User: The target is a peptidase inhibitor family I36 protein from Streptomycetaceae: MTETTGNAPKDCPDGLVCFYEDPEYTKLVRAEKPVVGNCVTLSAFTSVFNHSKETITVFDSDKGCWGDEKTVNANSGVSKLSFKSYSYKVQDD
The starting binder is a nanobody: QVQLQESGGGLVQAGGSLRLSCAVSGIIASTYYTYWYRQAPGKQRELVAIILPDGFTIYADSAKGRFTISRDNTKNTVYLQMDNLKPEDTAVYYCNALDDNGEYWGQGTQVTVSS

In silico complex, binder last:
Amino acid sequence: MTETTGNAPKDCPDGLVCFYEDPEYTKLVRAEKPVVGNCVTLSAFTSVFNHSKETITVFDSDKGCWGDEKTVNANSGVSKLSFKSYSYKVQDD
Amino acid sequence: QVQLQESGGGLVQAGGSLRLSCAVSGIIASTYYTYWYRQAPGKQRELVAIILPDGFTIYADSAKGRFTISRDNTKNTVYLQMDNLKPEDTAVYYCNALDDNGEYWGQGTQVTVSS
Repeated sequence: MTETTGNAPKDCPDGLVCFYEDPEYTKLVRAEKPVVGNCVTLSAFTSVFNHSKETITVFDSDKGCWGDEKTVNANSGVSKLSFKSYSYKVQDD
Repeated sequence: QVQLQESGGGLVQAGGSLRLSCAVSGIIASTYYTYWYRQAPGKQRELVAIILPDGFTIYADSAKGRFTISRDNTKNTVYLQMDNLKPEDTAVYYCNALDDNGEYWGQGTQVTVSS
């Protein structure tokens, strides 16, 4: 349950959400501009930095955005998710 | 309507070089992110490199120092220059583009590095 603001990882440029296999923003597995829409499924990640202006939610399911979830606010990250995650989506307005 | 076409793969000896191309149509140059991924048999797809619309580049650790991503906006084509190739670089290489409307994939190009 560690959500941090401030120092984005060097491999997570402004505007992107960045997903890491290991805690503490280690071993980048995906970086992309978040787009409002469908659920995005990806390889397992255990940390995430949201360097975008969107709010996102990450999920422990690899079959859609459901199950245990964690909201990650704009310009913040979770250095160690309490569950291994496999999907995310941008929070709808 | 958006299409990505990879080319430039093939068989090369260890220590050699290849330049992969990703020709993009249906999206205006400089408006999309481009990723190179690779996937070897029996392994998960692995990020190799990213180039942002403004030209900023990001490399996975496995690619740093040996691979270079670049873009030619006049040809709407993204390149992956791969130098000092090793057998462990053998994989299908995919380009992937992302813009505000969605995510688009090429069909892949095989790179095989022999000793």
Where do they meet?

Advisor: The site combines a target strand, Val29 to Glu32, with loop residues including Asp11, Pro13, Leu16, Leu28 and Lys33. At the start, the binder's Tyr35 hydrogen-bonds to the backbone of target Ala31. Its Tyr33 rests on Leu16, Leu47 on Leu28, Leu52 on Pro13, and Ile58 on Asp11 and Pro13. Numbering is sequential along each chain, not by an antibody scheme.

However plausible they seem, all structures and binding effects here are computed, not measured.

User: What does the replacement I50L do in the binder?

Advisor: It is predicted to be neutral. In CDR2, Ile50 grazes the target's Ala31, while leucine grazes Pro13 instead. The two side chains are equally large and nonpolar, so one light contact probably substitutes for another. The starting design remains the parent sequence, the best so far and the basis for each mutant.

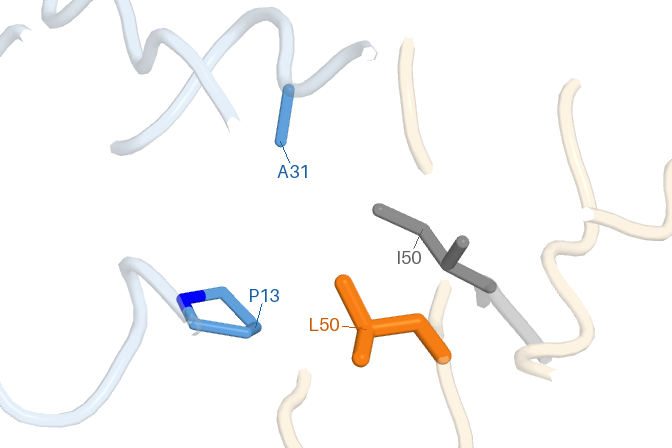
I50L near Pro13 and Ala31, with the old side chain gray, the new one orange and target residues blue. Throughout, dashed lines are the polar contacts of just the one model drawn; the text follows the consensus of the predictions, so the two can differ.

User: And L98N, in CDR3?

Advisor: This mutant ranks lower. Leu98 only brushes the target's Lys33, yet with asparagine the binder has no reliable placement. Losing so faint a contact hardly explains that.

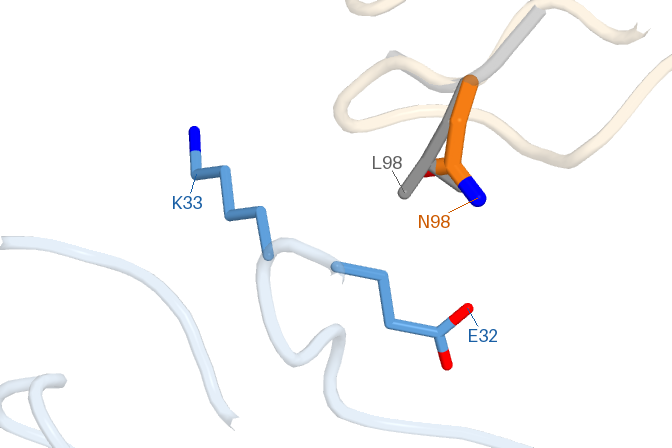
L98N on the parent's pose, near target Glu32 and Lys33.

User: What about I50Y?

Advisor: Predicted affinity is lower. The light touch on target Ala31 gives way to an uncertain pose. Since leucine is tolerated here, the larger, rigid ring may simply not fit.

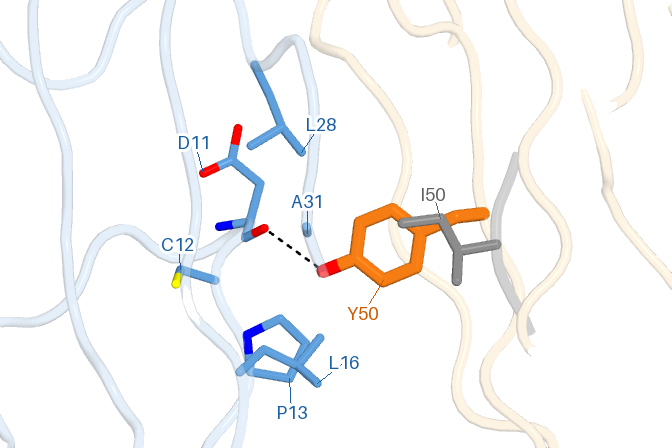
I50Y among target Pro13, Leu16, Leu28 and Ala31.

User: How does Y35F fare in CDR1?

Advisor: It is expected to hurt. Phenylalanine keeps the ring but lacks the hydroxyl that bonds to the target's Ala31 backbone, and the mutant finds no dependable pose. That bond may hold the nanobody in register with the strand.

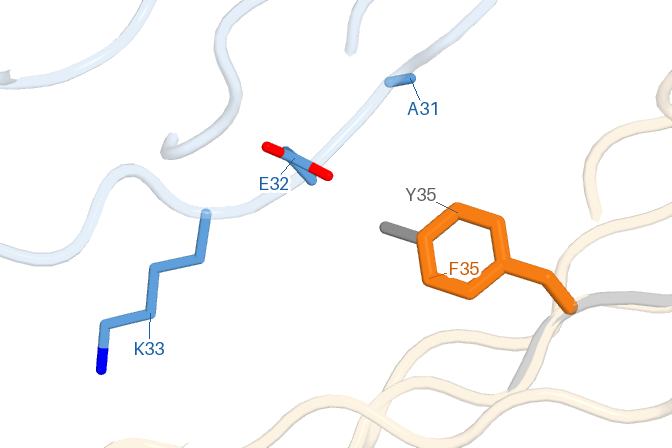
Y35F on the parent's pose, near target Ala31, Glu32 and Lys33.

User: Suppose L98D and D99N come together?

Advisor: The pair is predicted to be deleterious. Leu98 skims target Lys33, and its neighbor Asp99 has no consistent partner. Moving the negative charge back one position leaves the complex poorly defined, and the two effects cannot be separated.

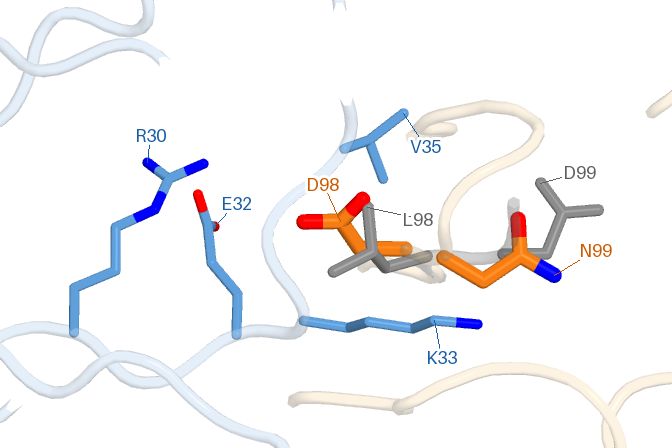
L98D and D99N on the parent's pose, near target Arg30, Glu32 and Lys33.

User: What happens with D100W and E103I?

Advisor: The modelled interface deteriorates, leaving no trustworthy pose. In the parent sequence, Asp100 just reaches target Lys33 and Glu103 makes no lasting contact. Removing two CDR3 acids may weaken attraction to the target's basic residues, though either replacement could be responsible.

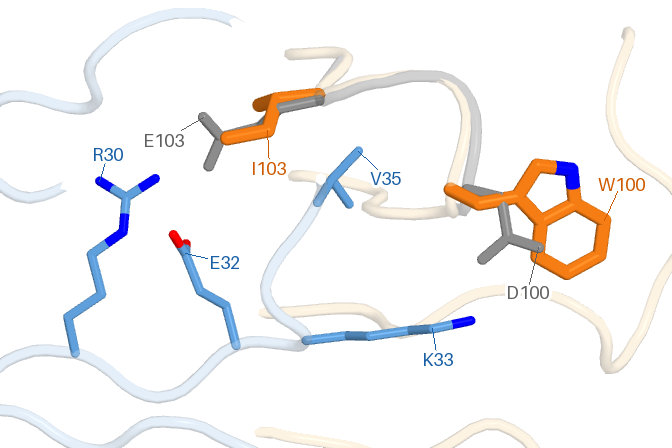
D100W and E103I on the parent's pose, near target Arg30, Lys33 and Val35.

User: And I58Y with E103P?

Advisor: Together they rank lower. Ile58 in CDR2 lies against target Asp11 and Pro13, whereas Glu103 has no regular partner, and the mutant cannot be placed with confidence. Tyrosine could crowd the target loop, or proline could distort CDR3.

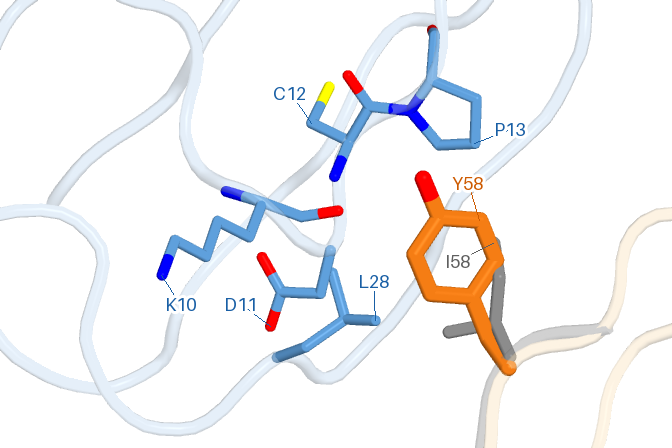
I58Y on the parent's pose, beside target Asp11 and Pro13.

User: How about Y33V with D100E?

Advisor: Predicted affinity drops, and the binding mode becomes unclear. Valine has less reach than the CDR1 tyrosine that covers target Leu16, while glutamate lengthens the acid near Lys33. Lost packing is a plausible cause, but it is not isolated.

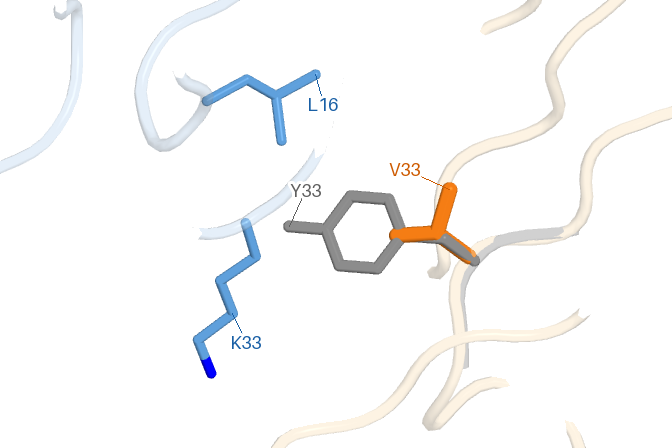
Y33V on the parent's pose, near target Leu16 and Lys33.

User: What do Y33I and E103Y give?

Advisor: This combination is expected to hurt. Isoleucine replaces the ring on target Leu16, tyrosine replaces an acid with no stable contact, and no clear pose emerges. Both mutants with a branched aliphatic residue at 33 fall behind, suggesting a need for a ring, although each carries a second change.

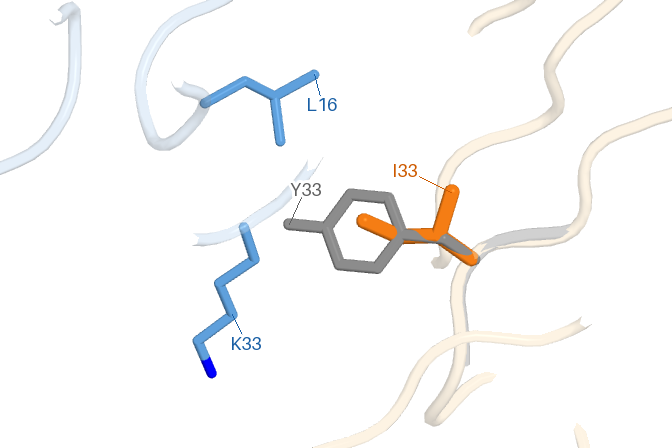
Y33I on the parent's pose, near target Leu16 and Lys33.

User: What is the effect of I58G?

Advisor: It is predicted to be deleterious. Glycine removes the side chain that leans on target Asp11 and Pro13, and the pose is left uncertain. Isoleucine probably supplies useful nonpolar surface against the proline ring, while glycine may also loosen the binder's backbone.

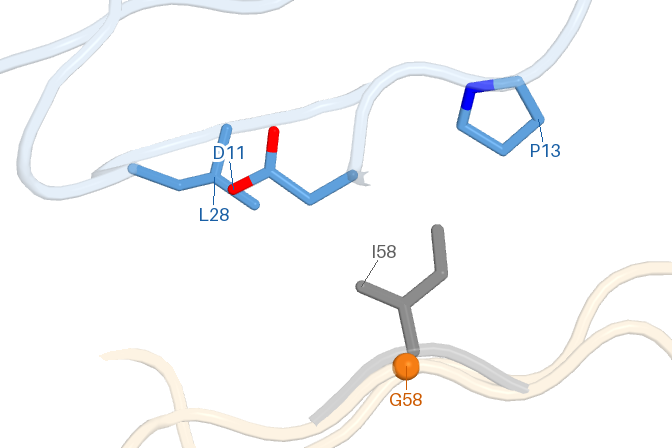
I58G on the parent's pose, near target Asp11, Pro13 and Leu28.

User: And L98S?

Advisor: The modelled interface improves, making this the new parent sequence. Where leucine brushes target Lys33, serine hydrogen-bonds to Arg30, and the nanobody shifts. Its Tyr33 now lies against Glu32 and bonds to the Lys33 backbone, and its Tyr35 gains packing on Arg30. Binder Leu52 loses its contact with Pro13.

Asparagine ranks lower here, so polarity alone is not enough. Serine's small size may let CDR3 settle against the strand.

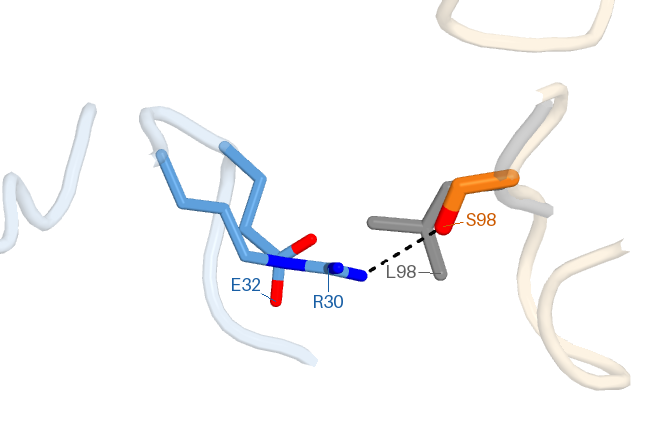
L98S near target Arg30 and Glu32, with the old binder laid onto the new pose.

User: What does S98T do from there?

Advisor: It ranks about level, so serine stays. Threonine makes only glancing contact with target Arg30 and Glu32, without serine's hydrogen bond. This suggests that a compact side chain matters more than that particular bond.

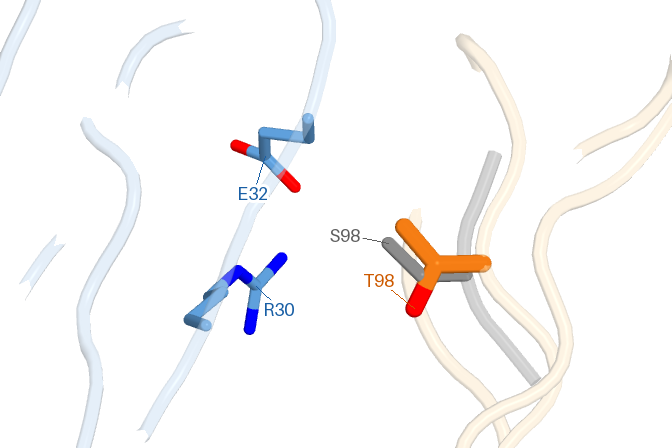
S98T beside target Arg30 and Glu32.

User: What about Y33F?

Advisor: Predicted affinity is far higher, and the replacement joins the parent sequence. Tyrosine lies on target Glu32 and bonds to the Lys33 backbone, whereas phenylalanine nestles against Leu16 and Lys33. Elsewhere, the binder's Tyr37 and Asn96 gain hydrogen bonds to Arg30, and its Asp100 forms a salt bridge with Lys33.

Without a hydroxyl to satisfy, the ring may be free to sit on leucine and the lysine's hydrocarbon stem, allowing the surrounding polar groups to align. Giving up one hydrogen bond can make way for others.

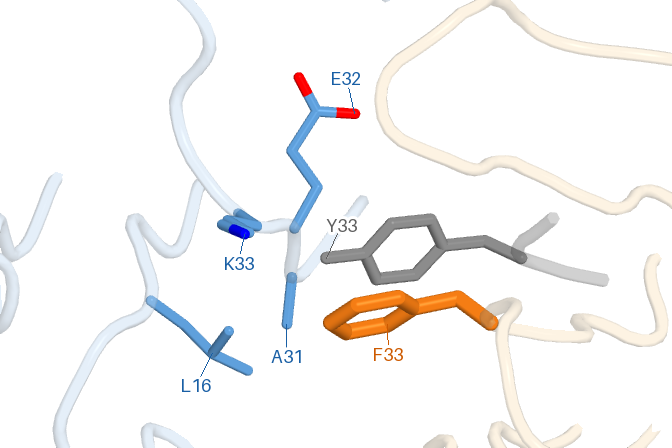
Y33F among target Leu16, Ala31, Glu32 and Lys33.

User: How does Y35N fare?

Advisor: It ranks far lower. Tyr35 both lies against target Arg30 and bonds to the Ala31 backbone, and asparagine yields no convincing pose. An amide can form hydrogen bonds, but this one is probably too short and offers little packing surface.

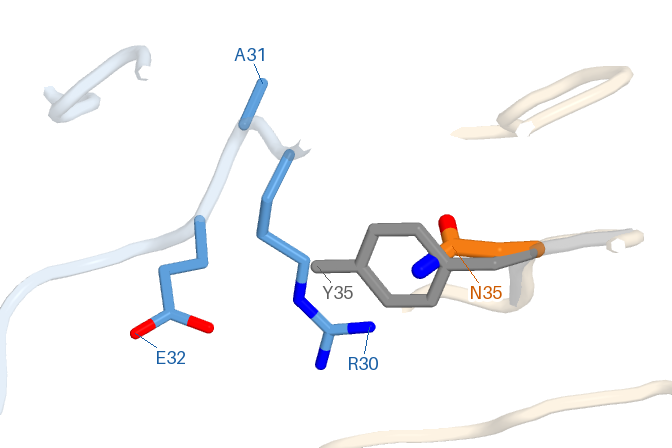
Y35N on the parent's pose, near target Arg30, Ala31 and Glu32.

User: And Y35F in the current parent sequence?

Advisor: The modelled interface deteriorates sharply. The ring gives up its contacts with target Arg30 and Ala31 for packing on Glu32, and the binder moves. Its framework Tyr37 trades bonds to the Val29 backbone and Arg30 for one to the Ala31 backbone. Binder Phe56 leaves Pro13 as Leu52 returns to it, and Gln44 meets target Leu42.

These new contacts evidently do not compensate. Unlike the hydroxyl at 33, the one at 35 appears to anchor the arrangement.

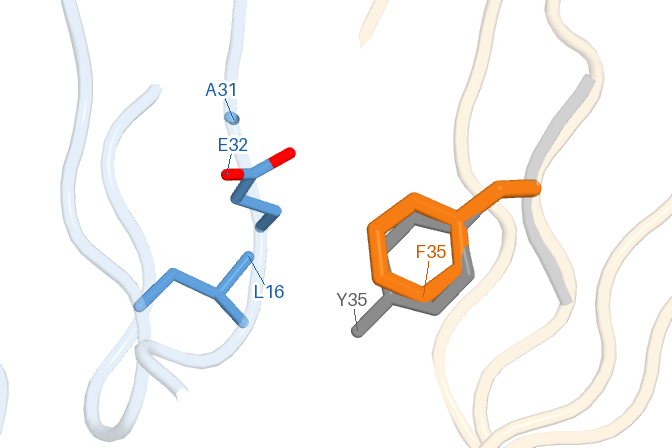
Y35F near target Leu16, Ala31 and Glu32, with the old binder laid onto the new pose.

User: What if Y35Q is paired with N96D?

Advisor: The pair is expected to hurt badly. It changes both Tyr35, which engages target Arg30 and Ala31, and CDR3's Asn96, which bonds to Arg30, and no reliable pose remains. Losing tyrosine could be enough, judging by the other replacements there, so this says little about aspartate at 96.

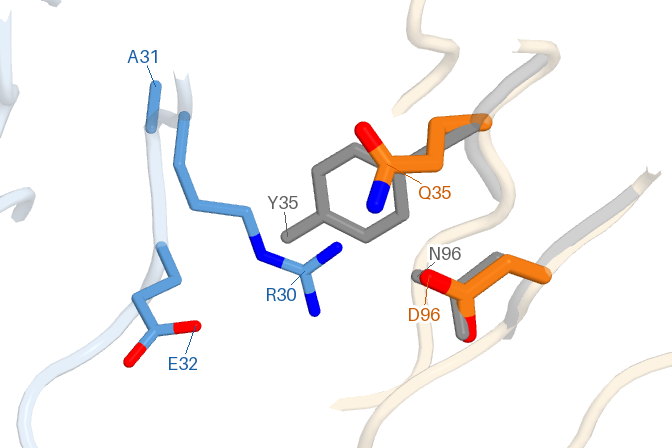
Y35Q and N96D on the parent's pose, near target Arg30, Ala31 and Glu32.

User: What do F56Y and E103Y do together?

Advisor: They are predicted to be beneficial, and both are kept. In CDR2, Tyr56 rests on target Pro13 just as phenylalanine does. Glu103, which by now forms a salt bridge with Arg30, gives way to a ring that packs against Arg30, Glu32 and Val40 and hydrogen-bonds to Glu32.

That broader coverage may outweigh the lost charge pair, but neither replacement is tested alone. E103Y also appears in the lower-ranking Y33I mutant, so its value may depend on its companions.

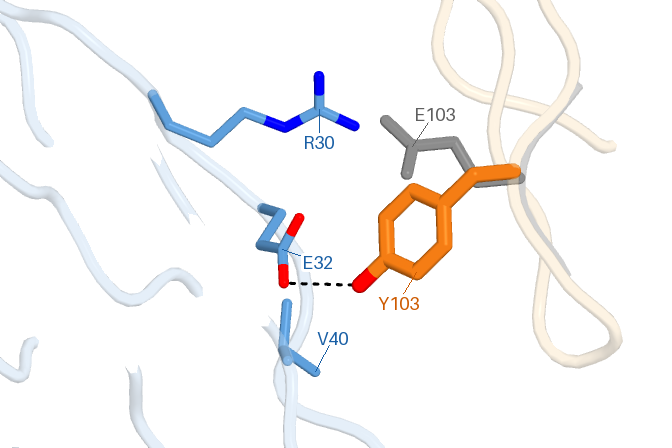
E103Y against target Arg30, Glu32 and Val40.

User: Which design is best overall?

Advisor: The one carrying Y33F, F56Y, L98S and E103Y, which ranks far higher than the start and has a confidently predicted interface: QVQLQESGGGLVQAGGSLRLSCAVSGIIASTYFTYWYRQAPGKQRELVAIILPDGYTIYADSAKGRFTISRDNTKNTVYLQMDNLKPEDTAVYYCNASDDNGYYWGQGTQVTVSS

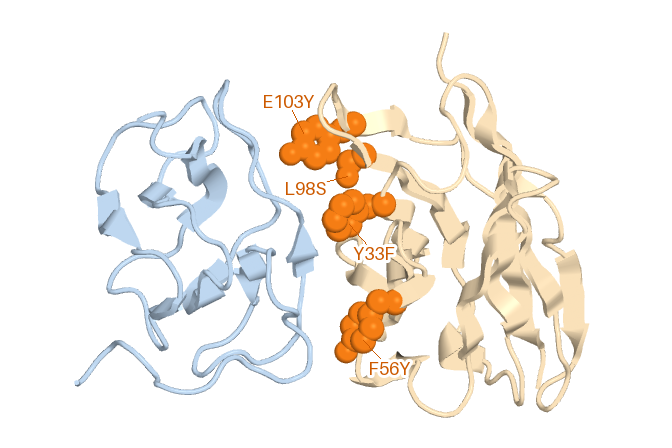
The final complex, with the target pale blue, the binder pale orange and side chains that differ from the start as orange spheres.

User: So what does this target want from a binder?

Advisor: The predictions favor aromatic and hydrogen-bonding side chains along its Val29 to Glu32 strand. The binder's Tyr35 and Tyr37 bond to the backbone at Ala31 and Val29, while Tyr35, Tyr37, Asn96 and Tyr103 surround Arg30. Position 33 does best with phenylalanine against Leu16 and Lys33, with Asp100 pairing with that lysine. Position 98 suits a small serine or threonine, even though serine is not among the final interface's main contacts.

Nonpolar packing completes the interface: binder Leu47 on Leu28 and Val29, Ile50 on Ala31, and Ile58 and a ring at 56 on Pro13.

The predictions argue against tyrosine at 50, glycine at 58, asparagine at 98 and, less certainly, valine or isoleucine at 33. Above all, they favor keeping both the ring and the hydroxyl of Tyr35.